Side-chain replacements in an antibody Fv against an Actinoallomurus globin

The target is a globin domain-containing protein from Actinoallomurus: MDAQRLKDNFAQVADHGMEVADYFYADLFQGNPGYRSLFPASMARQQKVLLEALAQIVAWVDNTEELVPYLQQLGRRHQGFGITAEHYAEVGGSLIATLRYFSGDSWSPELEKDWAAAYGVVSEVMLTAGSEG

The starting Fv, numbered sequentially along each chain: VH: DVQLQESGPSLVKPSQTLSLTCSVTGDSSTYLFWSWIRKFPGNRLEYMGYVSFDGDTYYNPSLKSRISITRDTSKNQYYLDLNSVTTEDTATYYCANDDFEYWGQGTLVTVSA VL: DIVLTQSPATLSVTPGNSVSLSCRASQSISIYLHWYQQKSHESPRLLIKAASERLSGIPSRFSGSGSGTDFTLSINSVETEDFGMYFCQQDYDDPLTFGGGTKLEIK

Predicted structure:
Amino acid sequence: MDAQRLKDNFAQVADHGMEVADYFYADLFQGNPGYRSLFPASMARQQKVLLEALAQIVAWVDNTEELVPYLQQLGRRHQGFGITAEHYAEVGGSLIATLRYFSGDSWSPELEKDWAAAYGVVSEVMLTAGSEG
Amino acid sequence: DVQLQESGPSLVKPSQTLSLTCSVTGDSSTYLFWSWIRKFPGNRLEYMGYVSFDGDTYYNPSLKSRISITRDTSKNQYYLDLNSVTTEDTATYYCANDDFEYWGQGTLVTVSA
Amino acid sequence: DIVLTQSPATLSVTPGNSVSLSCRASQSISIYLHWYQQKSHESPRLLIKAASERLSGIPSRFSGSGSGTDFTLSINSVETEDFGMYFCQQDYDDPLTFGGGTKLEIK
């Protein structure tokens, strides 16, 4: 996993602002219509939370001393929602699709592999923290 | 952990602007929203609004255009201005983080002639 | 605005007994309902988030349940430090709203 590649790609994607979160949730709900009821009617806070969480994860992708406690906190926050490994898998799929869409010609198999690996670690830490609480 | 503390005047005259400061100390870097909430006599709580880490705001429509929430990130302070107050604005005012996990101690503001 | 109706307004209980506090939403809010305790001269304290998730440090005698429109906060074996006000709050839709509260007092 190439941390600088992830950081560079996310910087490019993040320039699109809230459109990134719009795309992500649209993709997630299209693929999983039943998920919409798990989310509030107003998505404004959720969208901003998503983008900042992604930014923070990417900023610390090569700094596990800061990243792991942060992810554990996020995982514990999700335990009351009944979030499962399948939920994290669907979220990961929509995240990758979103990154690919906004990356355009800069997307590559290597970048997809790096994002998939990073998300695998992120979701495992969060899922484990949520089940412990 | 993070600590929040409200400060400002305890008495404001009708028609004036109520101005309060929320001072945040501790490890606040992961929190995205800073909210103001007030509790009226009789135990009714009202969510007033927030300012986000990037400066975006949300205001309760019940306060219309009377409310302004701003920030000074260099001081880690968040400000509430409520214009044209009346005695109905007498309340205890709180600031809180995201999720409302951390609250300030609250400050009672009385609006009286 | 989503109205949260808490009942009863006042609940008198002898320490050691168990109680349930009700919060009813005017429309479905899924699980986006949170419970707070506020004792005299103190700030609100978040107890339960997302209907059922007890925060770290909250005694296990507190539990939350429900989804949609009907939510319950249960306190098993009430202790003397539990007396005070309890509020529910929703963040399903803007503006965020609170219930009118239930006062838990000694019988």
């Amino acid at each position: 996993m190439d941390a600088q590649r992830l950081k560079d790609n996310f910087a490019q994607v993040a320039d699109h602002g809230m459109e990134v979160a719009d795309y992500f949730y649209a993709d997630l709900f299209q693929g999983n219509p039943g998920y919409r009821s798990l989310f509030p009617a107003s998505m404004a806070r959720q969208q901003k939370v998503l983008l900042e969480a992604l930014a923070q994860i990417v900023a610390w992708v090569d700094n596990t001393e800061e990243l792991v406690p942060y992810l554990q906190q996020l995982g514990r926050r999700h335990q009351g929602f009944g979030i499962t490994a399948e939920h994290y898998a669907e979220v990961g799929g929509s995240l990758i699709a979103t990154l690919r869409y906004f990356s355009g010609d800069s997307w590559s198999p290597e970048l997809e592999k790096d994002w998939a690996a990073a998300y695998g670690v992120v979701s495992e830490v969060m899922l484990t923290a949520g089940s412990e609480g | 952990d993070v600590q929040l503390q409200e400060s400002g005047p305890s008495l404001v005259k009708p028609s004036q602007t109520l101005s309060l400061t929320c001072s945040v100390t501790g490890d606040s870097s992961t929190y995205l929203f800073w909210s103001w909430i007030r509790k009226f006599p009789g135990n009714r709580l009202e969510y007033m609004g927030y300012v986000s880490f990037d400066g975006d705001t949300y205001y309760n429509p019940s306060l219309k255009s009377r409310i302004s929430i701003t920030r000074d990130t260099s001081k880690n302070q968040y400000y509430l201005d409520l214009n044209s107050v009346t005695t109905e604005d007498t309340a205890t005012y709180y600031c809180a983080n995201d999720d409302f996990e951390y609250w300030g101690q609250g400050t009672l503001v009385t609006v009286s002639a | 605005d989503i109205v949260l109706t808490q009942s009863p307004a006042t609940l008198s209980v002898t320490p050691g007994n168990s109680v349930s506090l009700s919060c009813r939403a005017s429309q479905s809010i899924s699980i986006y309902l949170h419970w707070y305790q506020q004792k005299s001269h103190e700030s609100p304290r978040l107890l339960i988030k997302a209907a059922s998730e007890r925060l770290s440090g909250i005694p296990s005698r507190f539990s939350g349940s429900g989804s949609g429109t009907d939510f319950t906060l249960s306190i098993n074996s009430v202790e003397t430090e539990d007396f005070g006000m309890y509020f529910c709050q929703q963040d399903y839709d803007d503006p965020l709203t609170f219930g009118g509260g239930t006062k838990l007092e000694i019988k």

All structures and binding effects here are predicted by a model, and none is an experimental measurement.

Round 1. VL Tyr32Val is disfavored by the calculation relative to the starting design, which serves as the parent. The tyrosine hydrogen-bonds to the backbone of target Leu38 and lies against target Leu38, Phe39, Pro40 and Phe81. With valine, the model finds no reliable binding position, probably because this parent depends on the reach of the ring or on its hydroxyl. Tyrosine stays.

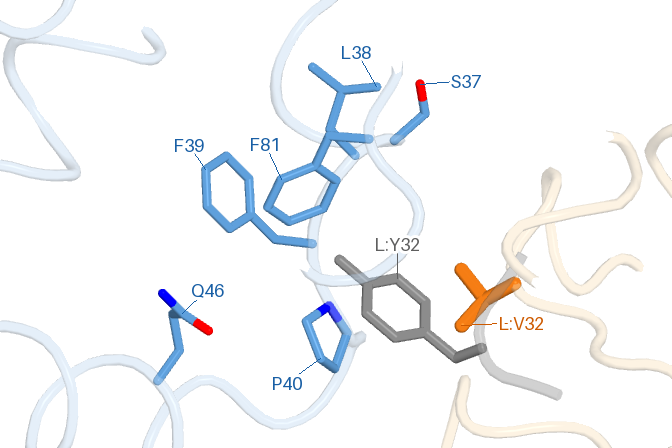
VL Tyr32Val near target Leu38, Phe39, Pro40 and Phe81, with the old side chain gray, the new one orange and target residues blue. These views use one predicted model apiece and draw its polar contacts as dashes; the text follows the consensus of the predictions, so the two can differ.

Round 2. With VH Phe33Trp, predicted affinity is lower, and the parent is kept. The phenylalanine sits against target Arg45, Lys48 and Val49. Tryptophan is also aromatic, but its double ring may be too large for that space. The variant's placement is too uncertain to confirm this.

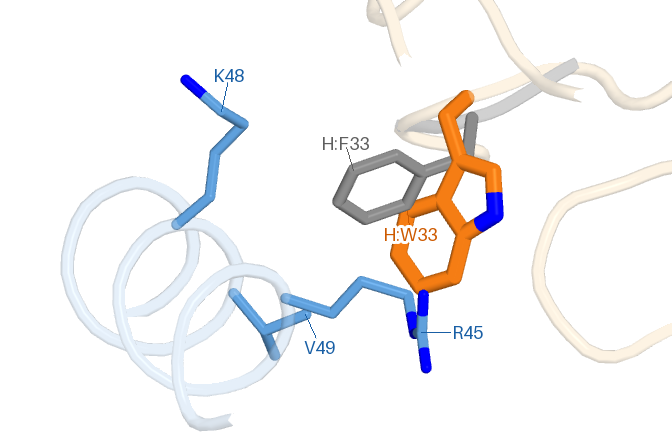
VH Phe33Trp laid onto the parent's pose, with target Arg45, Lys48 and Val49.

Round 3. VH Phe33Gln, VH Asp54Glu, VL Tyr32Thr and VL Ala50Ile go in together, and the modelled interface deteriorates sharply. The set removes both rings just discussed, lengthens an acid paired with target Lys48, and adds bulk where the alanine grazes target Gly80 and Phe81. No dependable complex emerges. Lost aromatic packing is a plausible cause, though no single replacement can be blamed, and all are dropped.

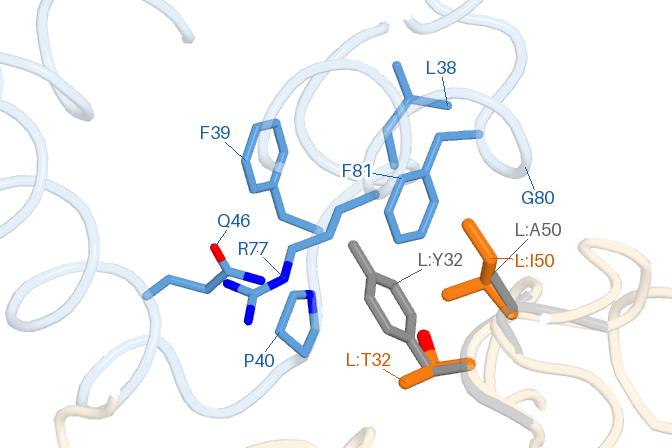
VL Tyr32Thr and VL Ala50Ile laid onto the parent's pose, near target Leu38, Phe39, Pro40, Gly80 and Phe81.

Round 4. VL Glu53Asp leaves predicted affinity about the same. The glutamate in CDR-L2 rests on target Gln79 and Gly80 and hydrogen-bonds to the latter's backbone. The shorter aspartate only just reaches that glycine, and VL Tyr32 also loses its packing on target Phe81. These contacts seem to add little here, and the parent stays as it is.

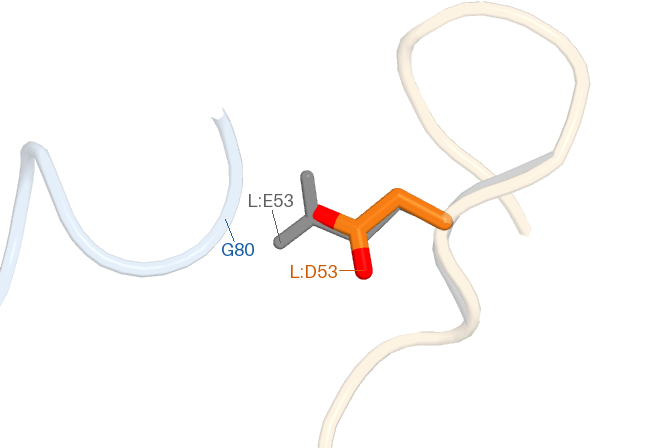
VL Glu53Asp beside target Gly80, with the parent laid onto the variant's pose.

Round 5. After VL Asp94Tyr, the modelled interaction gets much weaker. This CDR-L3 aspartate forms a salt bridge with target Arg45 and a hydrogen bond with target Ser42. A bulky, neutral tyrosine cannot supply the charge, which may be why the model cannot place the variant with confidence. Aspartate is retained.

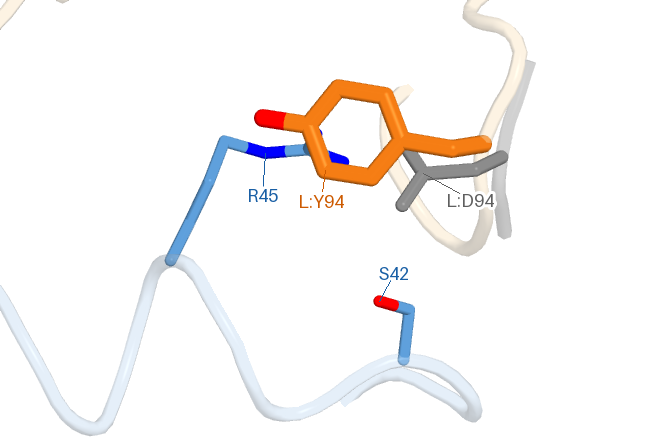
VL Asp94Tyr superimposed on the parent's pose, with target Ser42 and Arg45.

Round 6. The combination of VH Tyr31Glu, VH Tyr50Glu, VH Asp56Thr and VL Asp91Tyr is strongly disfavored by the calculation. In the parent, VH Tyr50 leans on target Arg45 and VH Asp56 pairs with target Lys48. VH Tyr31 only brushes target Gln73 and Arg77, as VL Asp91 does target Pro40 and Arg45. The variant has no trustworthy geometry and is discarded. Disturbing the partners of the target's basic residues may be the cause, but the effects cannot be separated.

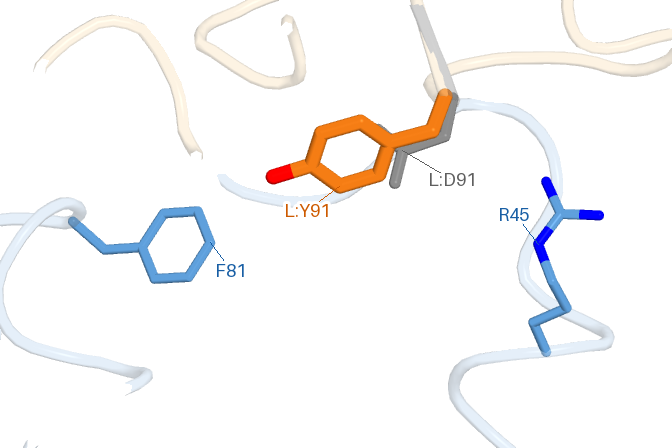
VL Asp91Tyr laid onto the parent's pose, near target Arg45 and Phe81.

Round 7. Predicted affinity with VL Leu96Thr is far lower, so leucine stays. The leucine makes only glancing contact with target Arg45, and the threonine variant has no well-defined binding position. The contacts do not explain so large a loss.

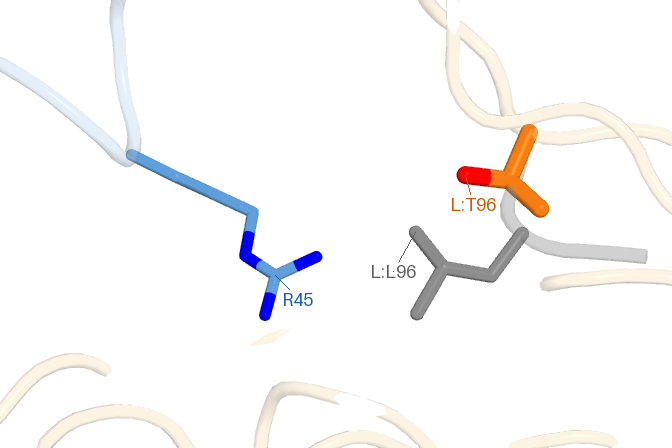
VL Leu96Thr next to target Arg45.

Round 8. VH Tyr31Phe, VH Leu32Phe, VL Tyr32Val and VL Ala50Arg are made together, and the modelled interface improves. The Fv shifts on the target. VH Phe31 packs against target Arg77, which the tyrosine hardly reached, while VH Phe32 keeps the leucine's contacts with target Val49 and Glu52 and joins VH Thr30 in reaching target Leu74. VL Arg50 goes beyond the alanine's faint touch, hydrogen-bonding to the backbone of target Gly80 and lying against target Phe81. Meanwhile VL Val32 gives up the tyrosine's packing and hydrogen bond and merely skims target Ser37 and Phe39. CDR-L3 loses its hydrogen bonds to target Ser42, and VL Asp93 leaves target Ala41. Since the valine was disfavored alone, its companions probably offset or accommodate it, though none can take individual credit. All four enter the new parent.

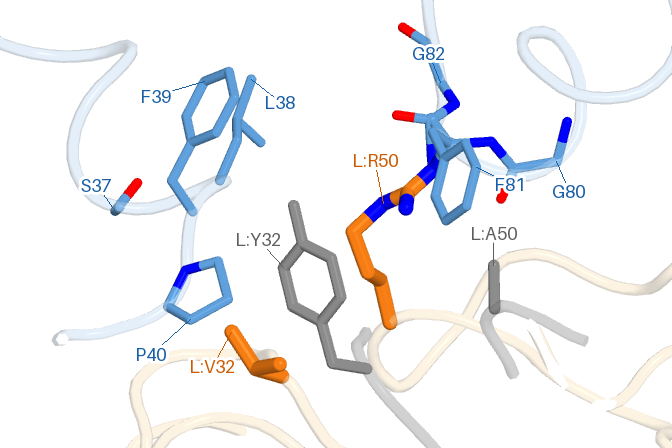
VL Tyr32Val and VL Ala50Arg with target Ser37 to Pro40 and Gly80 to Gly82.

Round 9. VL Leu96Thr is tried on this parent, and the modelled interaction gets stronger. Leucine grazed target Arg45 and threonine has no steady target contact, but VL Asp91 gains a salt bridge to that arginine. The benefit looks indirect: in the shifted arrangement, a smaller polar neighbor may let the charges meet. The same replacement was strongly disfavored in round 7, so its effect depends on the surrounding sequence. Threonine is carried forward.

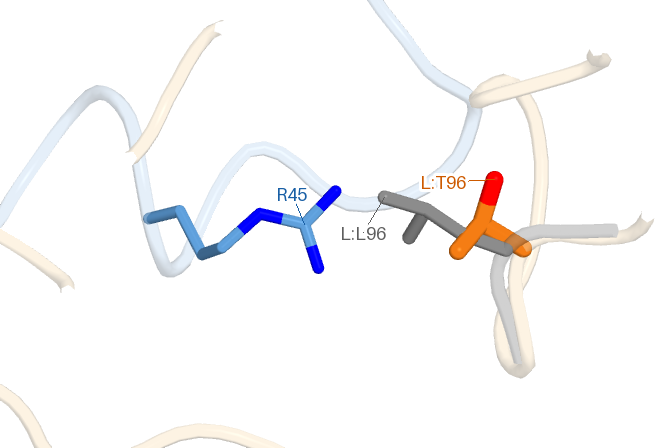
VL Leu96Thr shown with target Arg45.

Round 10. VL Ile31Leu is favored by the calculation and joins the parent. Both isomers pack against target Ser37 and Leu38, but with leucine a backbone-to-backbone hydrogen bond forms to that serine, while VL Ser30 loses its own bond there. Moving the branch away from the main chain may let the loop settle differently. Farther off, VH Asp98 gains a hydrogen bond to target Gln79, VH Glu101 and VH Tyr102 come against target Arg77, and VH Phe33 loses its packing on target Lys48.

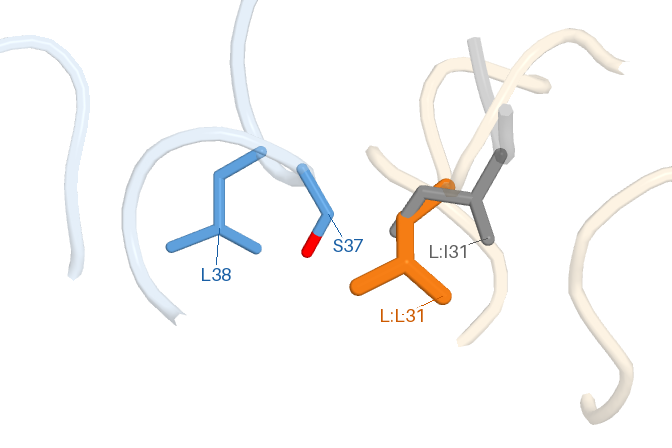
VL Ile31Leu beside target Ser37 and Leu38.

Round 11. VL Ser56Tyr makes no appreciable difference to predicted affinity. The serine's hydrogen bond to the backbone of target Gly130 gives way to ring packing on target Glu132 and Gly133, at the end of the chain. VH Asp27 also loses a hydrogen bond to target Gln73, and VH Glu101 comes off target Arg77. Gains and losses may cancel, and serine stays.

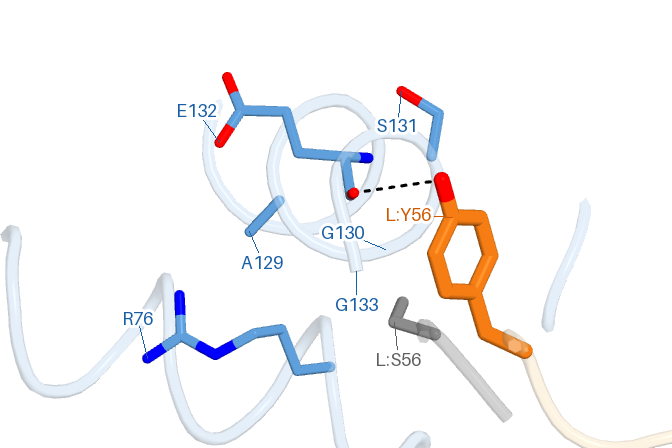
VL Ser56Tyr with target Arg76 and Ala129 to Gly133.

Round 12. With VL Asp91Leu, the modelled interface deteriorates severely. Leucine is similar in shape to aspartate but cannot make the salt bridge to target Arg45 gained in round 9, and the model settles on no convincing complex. This suggests that the charge matters, and the parent keeps it.

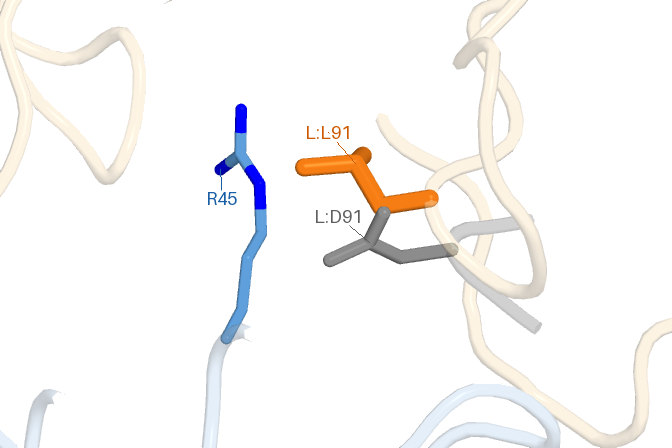
VL Asp91Leu next to target Arg45.

Round 13. VH Phe32Gly, VH Asp98Tyr, VL Leu31Gln and VL Tyr92Met together give much lower predicted affinity, and none is kept. All four original residues engage the target: VH Phe32 at target Val49 and Glu52, VH Asp98 at target Gln79, VL Leu31 at target Ser37 and Leu38, and VL Tyr92 at target Pro40 and Ala41. The variant cannot be placed reliably. Stripping packing surface from both chains probably contributes, but each replacement's share is unknown.

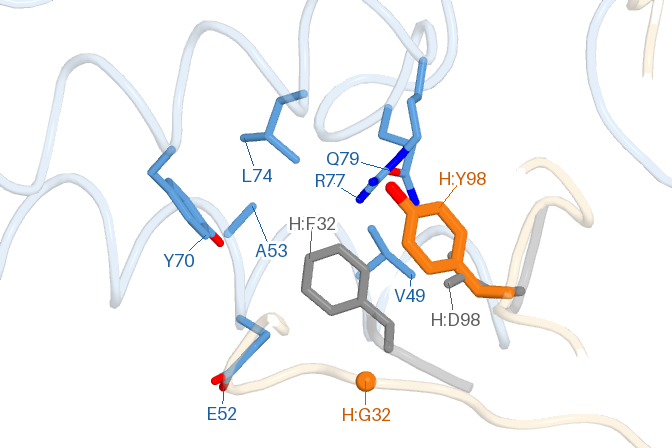
VH Asp98Tyr and VH Phe32Gly laid onto the parent's pose, near target Val49, Glu52, Leu74, Arg77 and Gln79.

Round 14. For VL Ser56His, the modelled interaction is about as strong as the parent's. Histidine rests against target Arg76 in place of the serine's hydrogen bond to target Gly130. Together with round 11, this suggests a tolerant position where different contacts serve about equally well. Serine remains.

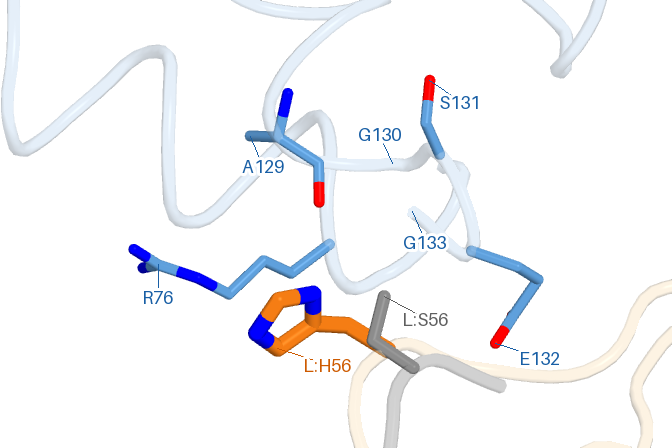
VL Ser56His with target Arg76 and Ala129 to Gly133.

Round 15. VH Phe33Asp is heavily disfavored by the calculation and is dropped. The ring covers target Arg45 and Val49, whereas the aspartate variant has no secure placement. A nearby arginine does not guarantee that an acid will help: aspartate removes nonpolar surface and would be costly to bury beside a valine. Given the tryptophan result, this site appears sensitive to both size and polarity.

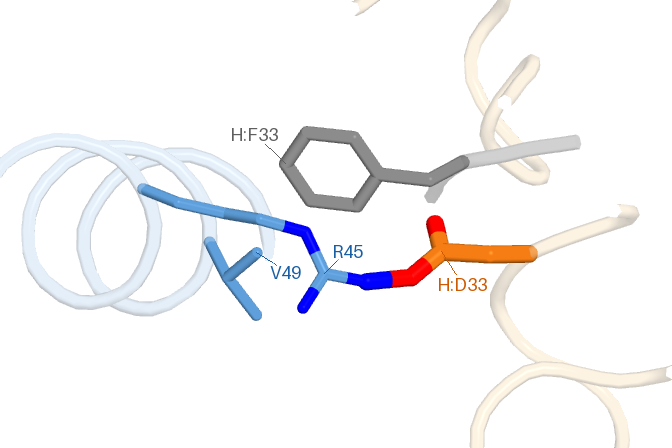
VH Phe33Asp superimposed on the parent's pose, with target Arg45 and Val49.

Round 16. VL Glu53Gln leaves predicted affinity essentially level, and the parent is unchanged. The glutamate now hydrogen-bonds to target His78, while glutamine only brushes target Leu38 and Phe81. VL Arg50 gains a hydrogen bond to the backbone of target Leu38, but the CDR-H3 contacts acquired in round 10 disappear. The new bond may compensate, or those contacts may be worth little.

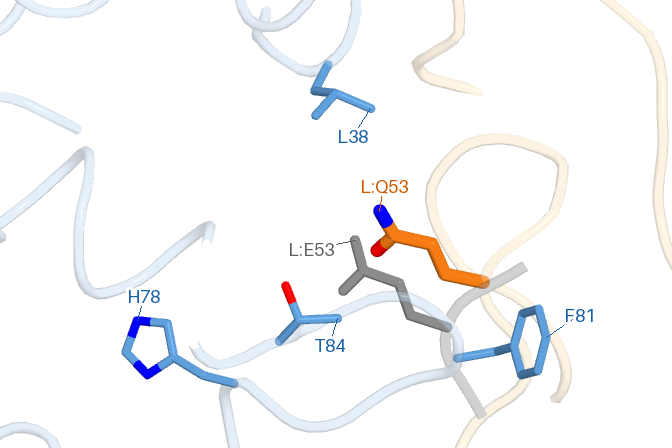
VL Glu53Gln among target Leu38, His78, Phe81 and Thr84.

Round 17. After VL Val32Phe, the modelled interaction gets far weaker, so valine stays. Valine packs against target Phe39, and the ring extends this to target Leu38 and Pro40, much as the original tyrosine did. VH Phe33 and VH Asp56 gain packing on target Lys48, but VH Asp98 loses target Gln79, and VH Glu101 and VH Tyr102 lose target Arg77. A ring may suit the starting arrangement and disturb the shifted one. However, the same CDR-H3 losses were tolerated in round 16, so the contacts do not fully explain the drop.

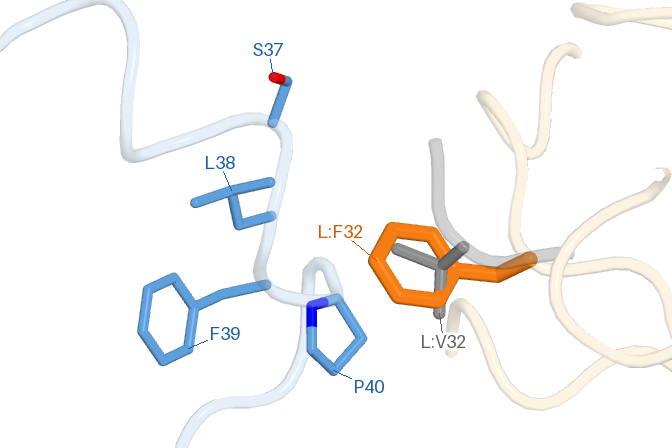
VL Val32Phe beside target Ser37, Leu38, Phe39 and Pro40.

The best design overall is the parent from round 10, with far higher predicted affinity than the start and a confidently modelled interface. It carries Tyr31Phe and Leu32Phe in VH, and Ile31Leu, Tyr32Val, Ala50Arg and Leu96Thr in VL.

Its sequence: VH: DVQLQESGPSLVKPSQTLSLTCSVTGDSSTFFFWSWIRKFPGNRLEYMGYVSFDGDTYYNPSLKSRISITRDTSKNQYYLDLNSVTTEDTATYYCANDDFEYWGQGTLVTVSA VL: DIVLTQSPATLSVTPGNSVSLSCRASQSISLVLHWYQQKSHESPRLLIKRASERLSGIPSRFSGSGSGTDFTLSINSVETEDFGMYFCQQDYDDPTTFGGGTKLEIK

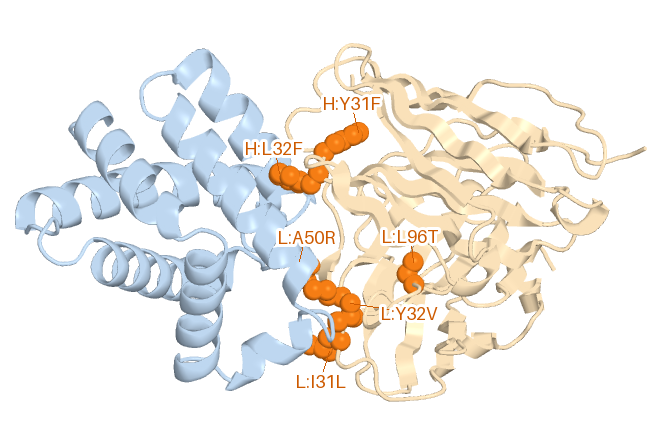
The whole final complex, with the target pale blue, the binder pale orange and side chains that differ from the start as orange spheres.

Against this target, the predictions favor acids placed opposite its basic residues. VL Asp91 and VL Asp94 pair with target Arg45, and the uncharged replacement tried alone at each is strongly disfavored. VH Asp54 and VH Asp56 pair with target Lys48, and VH Asp99 with target Arg77, although no round tests these individually.

Around those charges, the model prefers nonpolar side chains of suitable size. VH 33 does better with phenylalanine against target Arg45 and Val49 than with tryptophan or aspartate, and VL 31 does better with leucine than isoleucine against target Ser37 and Leu38. VH Phe31 on target Arg77, VH Phe32 on target Val49 and Glu52, and VL Tyr92 on target Pro40 and Ala41 add aromatic packing, but their support comes only from combined replacements, as does that for VL Arg50. VL 53 and VL 56 tolerate the alternatives tried without predicted gain.

The calculations argue against removing the acids at target Arg45, enlarging or charging VH 33, and putting phenylalanine at VL 32 once the Fv has shifted. In that shifted arrangement they favor compact residues, valine at VL 32 and threonine at VL 96. Each is disfavored alone in the starting design, so those preferences should be rechecked whenever the rest of the interface changes.